Mutating a minibinder against an HNH domain-containing protein

The starting design is a helical minibinder of 75 residues, and the predictions cannot place it reliably on its target, an HNH domain-containing protein. All structures and binding effects described here are computed, and none has been measured in an experiment.

The target sequence: MNEKECRERANEREAGYCALCGLYLPLTLHHRKKRSQGGKWDLTNCVMVCGHGTKGCHGWIENNPNAAEDKGFHVRPWQNPAETPLLYQGRQALLTEEGTVEHVS

The starting binder sequence: MSEIERLLREFERAVEELPSPDDRDMARDMITGALMHALESGGPDSEEQIARTIRQAKEFAERIAEQEEEGSDEQ

This is the structural model for those sequences.
């Protein structure tokens, strides 16, 4: 899918609630795996988080790369985002290509 | 509004448990932004939206604190 479709569907999935903190805030798109490292425009890799630049969860992710990786908001080039759990709004989950969130135990 | 006051005190306690001053500042900025956003979009249940926002911010701060304890801490 292209950037436009991915942004639209990721926005529908998050519905105004940050993928990390779950607060209702203005959101921006974050790639879990960087595009330069093979990250794709798809619903397993792209999430909407609050803030921008150095603010909110976006800023926290950028300023805390190790902790963000532990929470699944940074994915290594050799990892598959579809198989890498993230702390989605306080619960461990897997993102699906269909745009759903599957909670894991 | 003793429920709101109680929730705010619980939030502040959770924030004080965060070891990083930057994380404490972030948590306070995020709750401020979320409260303003909720008030701007508020309806007949604005007090309930405020309480929900404070609970979510507290839970987020607690998860950050827990992750710092549970994460790899050898280096």

Every mutation is in the binder. Each trial is made from the current lead, meaning the best design so far, and is compared with it.

1. What does Gly33Tyr do in the binder's second helix, where the glycine has no reliable contacts to describe? Predicted affinity is far higher, and this design becomes the current lead. The binder now has a defined position, with Tyr33 lying against target Leu25, Cys50, Gly51, Lys55 and Gly56. The two target glycines leave their backbone accessible, and a broad aromatic ring probably covers this mostly loop-built patch as the binder's glycine, with no side chain, cannot.

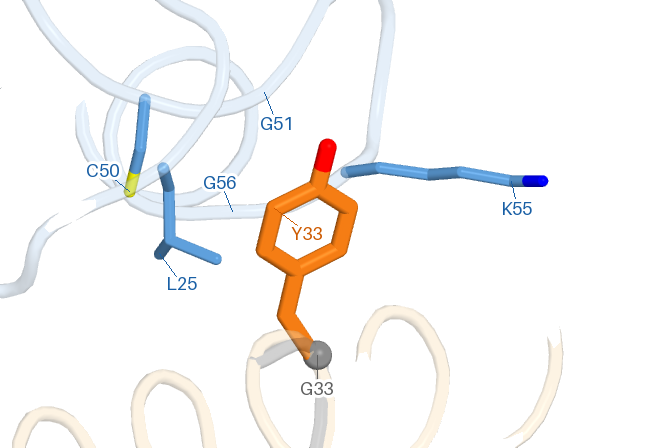
Gly33Tyr is shown with the old binder laid onto the new pose, the old residue in gray, the new in orange and target Leu25, Cys50, Gly51, Lys55 and Gly56 in blue. Throughout, dashed lines are the polar contacts of just the one model drawn; the description keeps to bonds found in a majority of the models.

2. Binder Asp23, also in the second helix, forms a salt bridge with target Lys71, so what follows from Asp23Tyr? The result is a much lower predicted affinity, and the aspartate stays. The mutant has no dependable position on the target. Tyrosine is bulky and neutral, so the likely cost is the charge pair, which may help hold the helix in place.

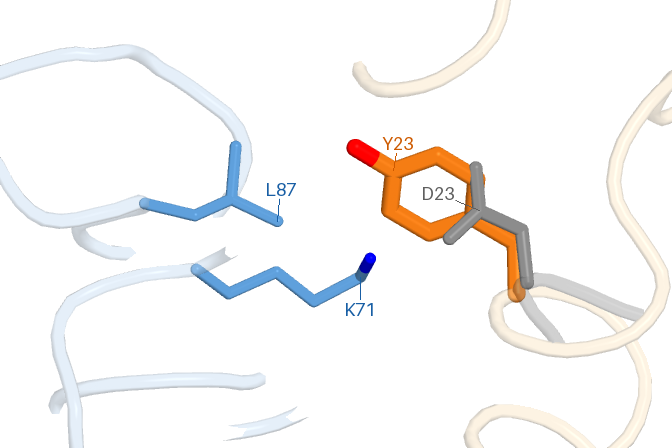
Asp23Tyr is shown with target Lys71 and Leu87.

3. What comes of combining Met30Pro, Phe60Leu and Glu74Ala? In the second helix Met30 touches target Cys21, Gly56, Cys57 and Trp60, in the third Phe60 touches target Leu20, Cys21 and Gly90, and loop residue Glu74 has no lasting contact. Predicted affinity is about the same, and the current lead is kept. Pro30 meets target Cys21 and Cys57, Leu60 meets target Cys21 and Gln89, and Ala74 stays free. New packing of binder Met26 on target Leu87, and of binder Asp29 on target Trp60, may offset the shorter side chains.

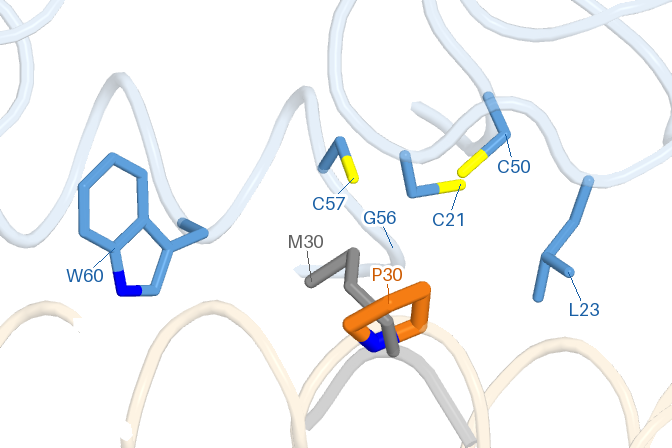
Met30Pro is shown among target Cys21, Leu23, Cys50, Gly56, Cys57 and Trp60.

4. How does the design respond to Asp23Leu, which puts an aliphatic side chain in place of the partner of target Lys71? Its predicted affinity is far lower, and the mutation is dropped. The binder can no longer be placed with confidence. Leucine is much closer to aspartate in size than tyrosine is, which points to lost charge more than added bulk.

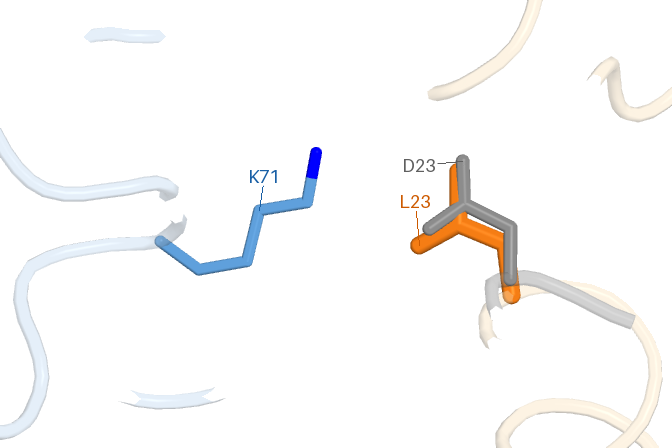
Asp23Leu is shown beside target Lys71.

5. What about Asp23Ile, at the same salt bridge to target Lys71? Predicted affinity is again much lower, so Asp23 remains. No clear binding arrangement emerges. Isoleucine branches near the backbone and suits a helix less well than leucine, but the simplest reading is that none of these replacements can pair with a positive charge.

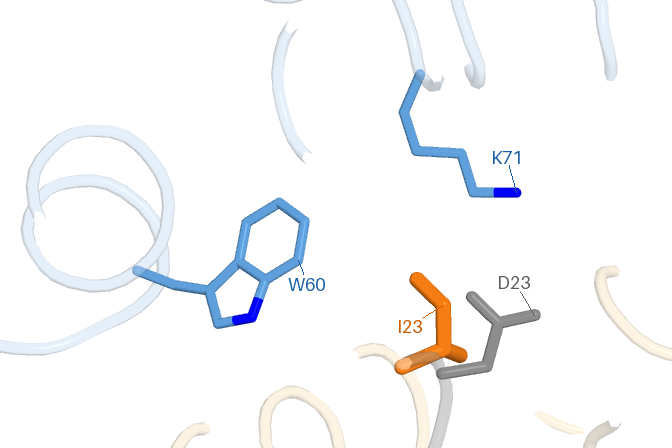
Asp23Ile is shown with target Trp60 and Lys71.

6. What happens with Gln67Tyr in the third helix, where the glutamine rests on target Arg91 and hydrogen bonds to the backbone of target Gln92? Predicted affinity is lower, and the current lead stands. Tyr67 lies against target Leu87 and hydrogen bonds to target Gln92, but binder Met30 loses target Trp60 and binder Phe60 loses target Gly90. Fitting the ring here may disturb packing elsewhere.

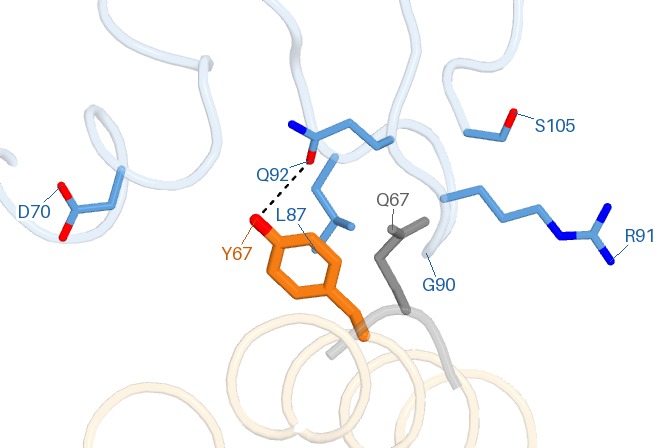
Gln67Tyr is shown with target residues including Leu87, Gly90, Arg91 and Gln92.

7. Binder Tyr33 covers the patch around target Gly51 and Gly56, while binder Phe60 sits on target Leu20, Cys21 and Gly90, so how do Tyr33Leu and Phe60Trp fare together? They leave predicted affinity far lower, and neither is kept. The binder's placement becomes uncertain. Losing the ring that first settled the complex is a plausible cause, though the larger tryptophan may contribute.

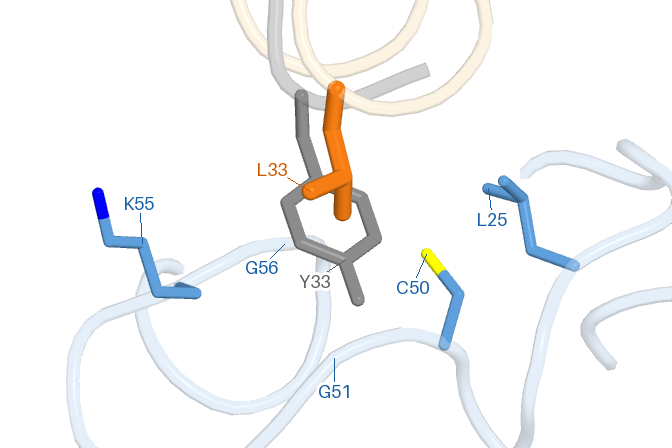
Tyr33Leu is shown with target Leu25, Cys50, Gly51, Lys55 and Gly56.

8. What is the effect of Lys58Arg, Phe60Arg and Glu74Ala, when only the phenylalanine has steady contacts, with target Leu20, Cys21 and Gly90? A far lower predicted affinity rules out the set. There is no trustworthy structure to read contacts from. Putting charged arginine against a nonpolar patch is the likeliest problem, although the trial does not separate the three mutations.

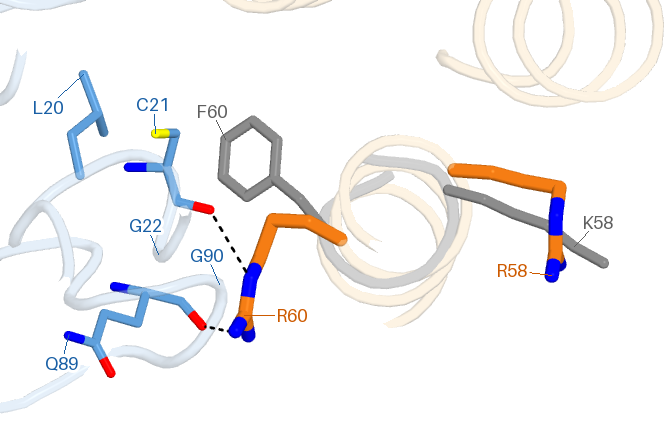
Phe60Arg and Lys58Arg are shown with target Leu20, Cys21, Gly22, Gln89 and Gly90.

9. How does the pair Met30Leu and Arg63Glu compare? Met30 reaches target Cys21, Gly56, Cys57 and Trp60, and Arg63 in the third helix touches target Gly90, near the like charge of target Arg91. Predicted affinity comes out lower, and both are set aside. Leu30 contacts target Cys21, Leu23 and Cys57, and Glu63 still touches target Gly90. Any relief of charge repulsion is apparently not enough, and the contacts do not show which mutation is responsible.

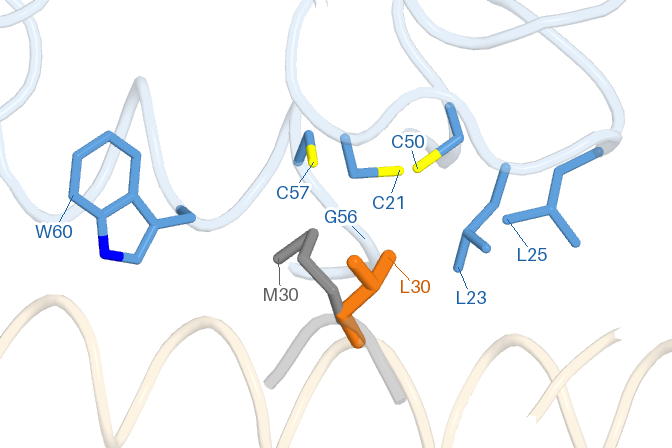
Met30Leu is shown with target residues including Cys21, Leu23, Gly56, Cys57 and Trp60.

10. What do Asp22Ala and Asp29Ala do in the second helix, where Asp22 leans on target Ala67 and Asp29 grazes target Trp60? Predicted affinity is higher, and both enter the current lead. Ala22 makes a backbone hydrogen bond to target Trp60 and Ala29 just reaches target Gly56, while binder Met30 gives up target Gly56, Cys57 and Trp60. Alanine favors helices, and removing two acids that form no salt bridge with the target may make this face easier to bury. Neither mutation can be credited alone.

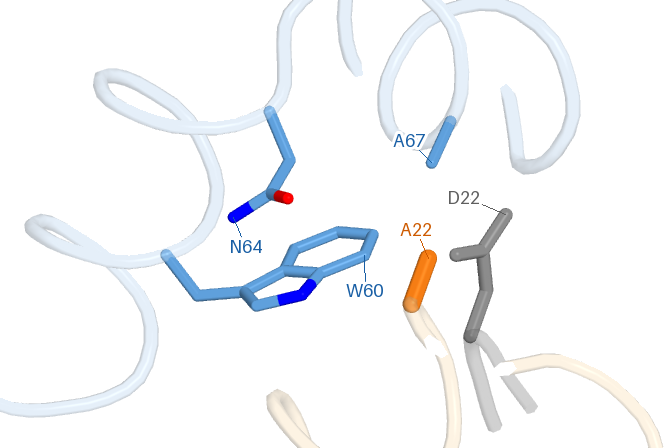
Asp22Ala is shown with target Trp60, Asn64 and Ala67.

11. With those two acids gone, what does Asp23Phe do at the salt bridge to target Lys71? It gives a far lower predicted affinity and is not carried forward. Phe23 does lie against the lysine, but binder Met26 loses its own contact with that residue, and binder Phe60 loses target Gly90. Nonpolar contact with the lysine seems a poor substitute for pairing with its charge.

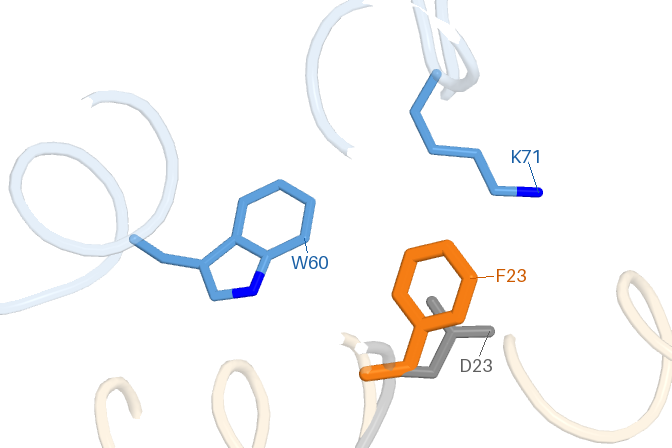
Asp23Phe is shown with target Trp60 and Lys71.

12. What results from Asp23Ser, Asp25Ser and Phe60Trp? Asp23 pairs with target Lys71, Asp25 in the same helix skims target Trp60, and binder Phe60 occupies the patch by target Cys21. Predicted affinity is much lower, leaving the current lead in place. Ser23 hardly reaches the lysine, and Ser25 hydrogen bonds to target Trp60. The binder's new tryptophan hydrogen bonds to the backbone of target Leu20 and touches target Cys21 and Gln89, while binder Ile64 gains target Gly90. The missing salt bridge probably outweighs these additions, in line with the other replacements of Asp23.

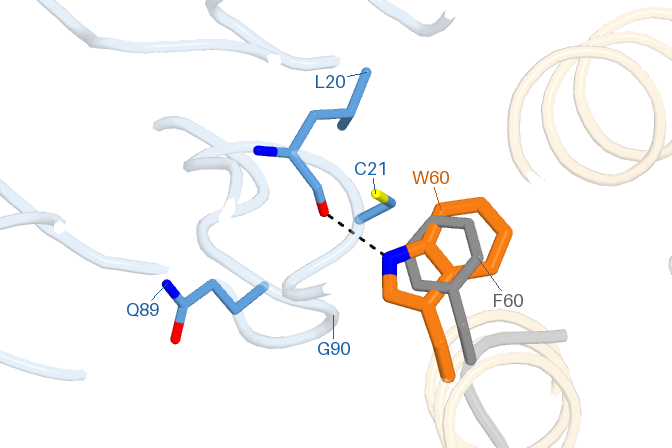
Phe60Trp is shown with target Leu20, Cys21, Gln89 and Gly90.

13. Binder Ala22 has a backbone hydrogen bond to target Trp60, so where does Ala22Leu take the design? Predicted affinity is lower, and alanine is retained. Leu22 only brushes target Ala67, and the hydrogen bond is gone. Binder Gln67 gains contacts with target Arg91 and Gln92, while binder Ile64 loses target Leu87. Since neither aspartate nor leucine shows that bond, a small side chain may be what lets the backbone approach.

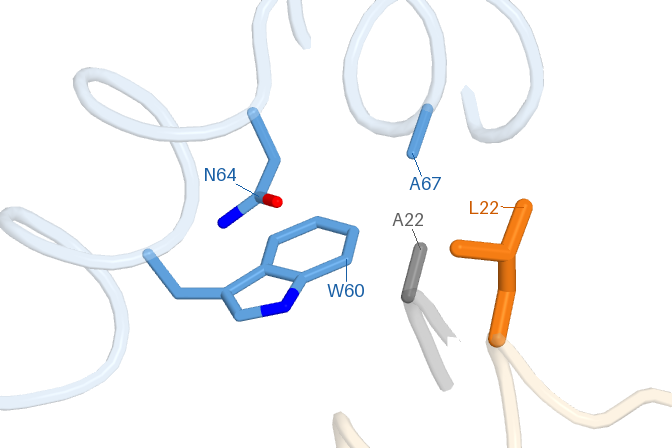
Ala22Leu is shown with target Trp60, Asn64 and Ala67.

14. How do Met26Leu, Arg63Lys and Gln67Val work out together? Met26 in the second helix sits among target Leu20, Trp60 and Lys71. Arg63 touches target Gly90 and hydrogen bonds to the backbone of target Gln89, and Gln67 lightly meets target Leu87, Gly90, Arg91 and Gln92. Predicted affinity is far higher, and all three join the current lead. Leu26 keeps the same partners, Lys63 keeps only target Gly90, Val67 remains marginal, and binder Ile64 loses target Leu87. These contacts do not explain the gain. Leucine may fill its site with less flexibility than methionine, but its share is not isolated.

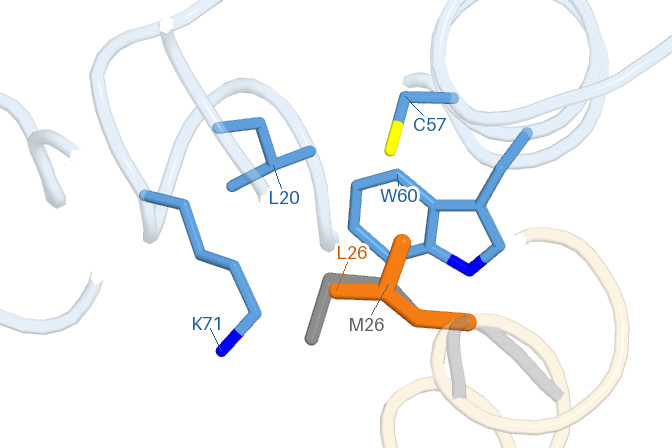
Met26Leu is shown with target Leu20, Cys57, Trp60 and Lys71.

15. What follows from Leu26Met with Gln56Arg, given that Leu26 contacts target Leu20, Trp60 and Lys71, and Gln56 in the third helix contacts target Leu23? The pair has lower predicted affinity and is not adopted. Both new side chains keep their predecessors' partners, so the contacts offer no explanation. The outcome fits a preference for leucine at binder position 26, but the arginine could equally be the cause.

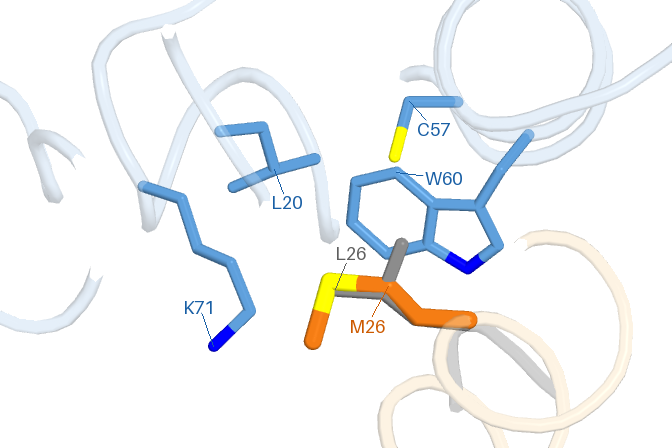
Leu26Met is shown with target Leu20, Cys57, Trp60 and Lys71.

16. What if Gln56Arg comes with Phe60Trp, where the glutamine touches target Leu23 and the phenylalanine target Leu20 and Cys21? Predicted affinity is lower here too, and the current lead holds. Arg56 spreads over target Tyr17, Gly22 and Leu23, hydrogen bonding to the glycine's backbone. The tryptophan bonds to the backbone of target Leu20 and touches target Cys21 and Gln89, while binder Thr53 and Ile64 gain target Leu23 and Leu87, respectively. The extra contacts may not repay the cost of burying larger, more polar side chains, and either mutation could be responsible.

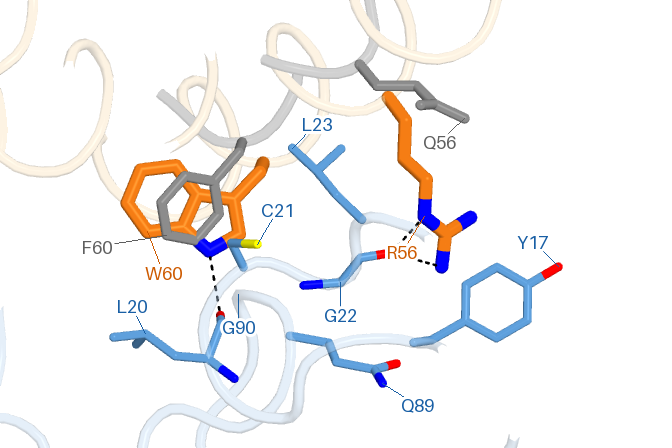
Phe60Trp and Gln56Arg are shown with target residues including Tyr17, Leu20, Cys21, Gly22, Leu23 and Gln89.

17. What does Lys63Arg do alone, where the lysine rests on target Gly90? Predicted affinity is essentially unchanged, and lysine stays. Arg63 touches the same glycine, and binder Val67 gains packing against target Leu87. The two basic residues seem interchangeable here, suggesting that the gain in trial 14 comes from Met26Leu, Gln67Val or both.

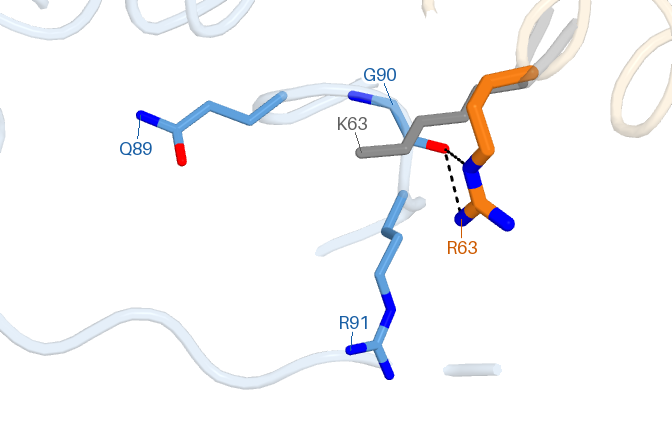
Lys63Arg is shown with target Gln89, Gly90 and Arg91.

The best design overall is that of trial 14, carrying Asp22Ala, Met26Leu, Asp29Ala, Gly33Tyr, Arg63Lys and Gln67Val. Its predicted affinity is far higher than that of the start, and its interface is modelled with confidence.

Its sequence: MSEIERLLREFERAVEELPSPADRDLARAMITYALMHALESGGPDSEEQIARTIRQAKEFAEKIAEVEEEGSDEQ

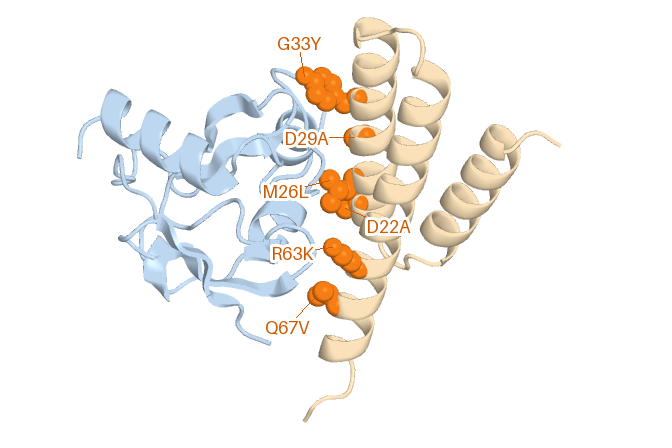
The whole final complex is shown with the target in pale blue, the binder in pale orange and the side chains that differ from the start as orange spheres.

So what does this target want from a binder? The predictions favor a largely nonpolar face across two helices, with two anchors on the second helix. One is tyrosine at binder position 33, covering the patch around target Gly51 and Gly56. The other is aspartate at position 23, paired with target Lys71. Along that helix they favor a small residue at 22, accompanied by alanine at 29, and a hydrophobic side chain, possibly best leucine, at 26 against target Leu20 and Trp60. Binder Met30 covers target Cys21 and Leu23, and binder Ala34 and His37 meet target Leu25.

On the third helix, the favored design has glutamine at 56 against target Leu23, phenylalanine at 60 against target Leu20 and Cys21, and lysine at 63 against target Gly90, where arginine does about as well. The predictions argue most clearly against an uncharged residue at binder position 23, and also against leucine at 22 and tyrosine at 67. Leucine at 30 or 33, arginine at 56, tryptophan or arginine at 60 and glutamate at 63 deserve caution, though each is tested only alongside other mutations.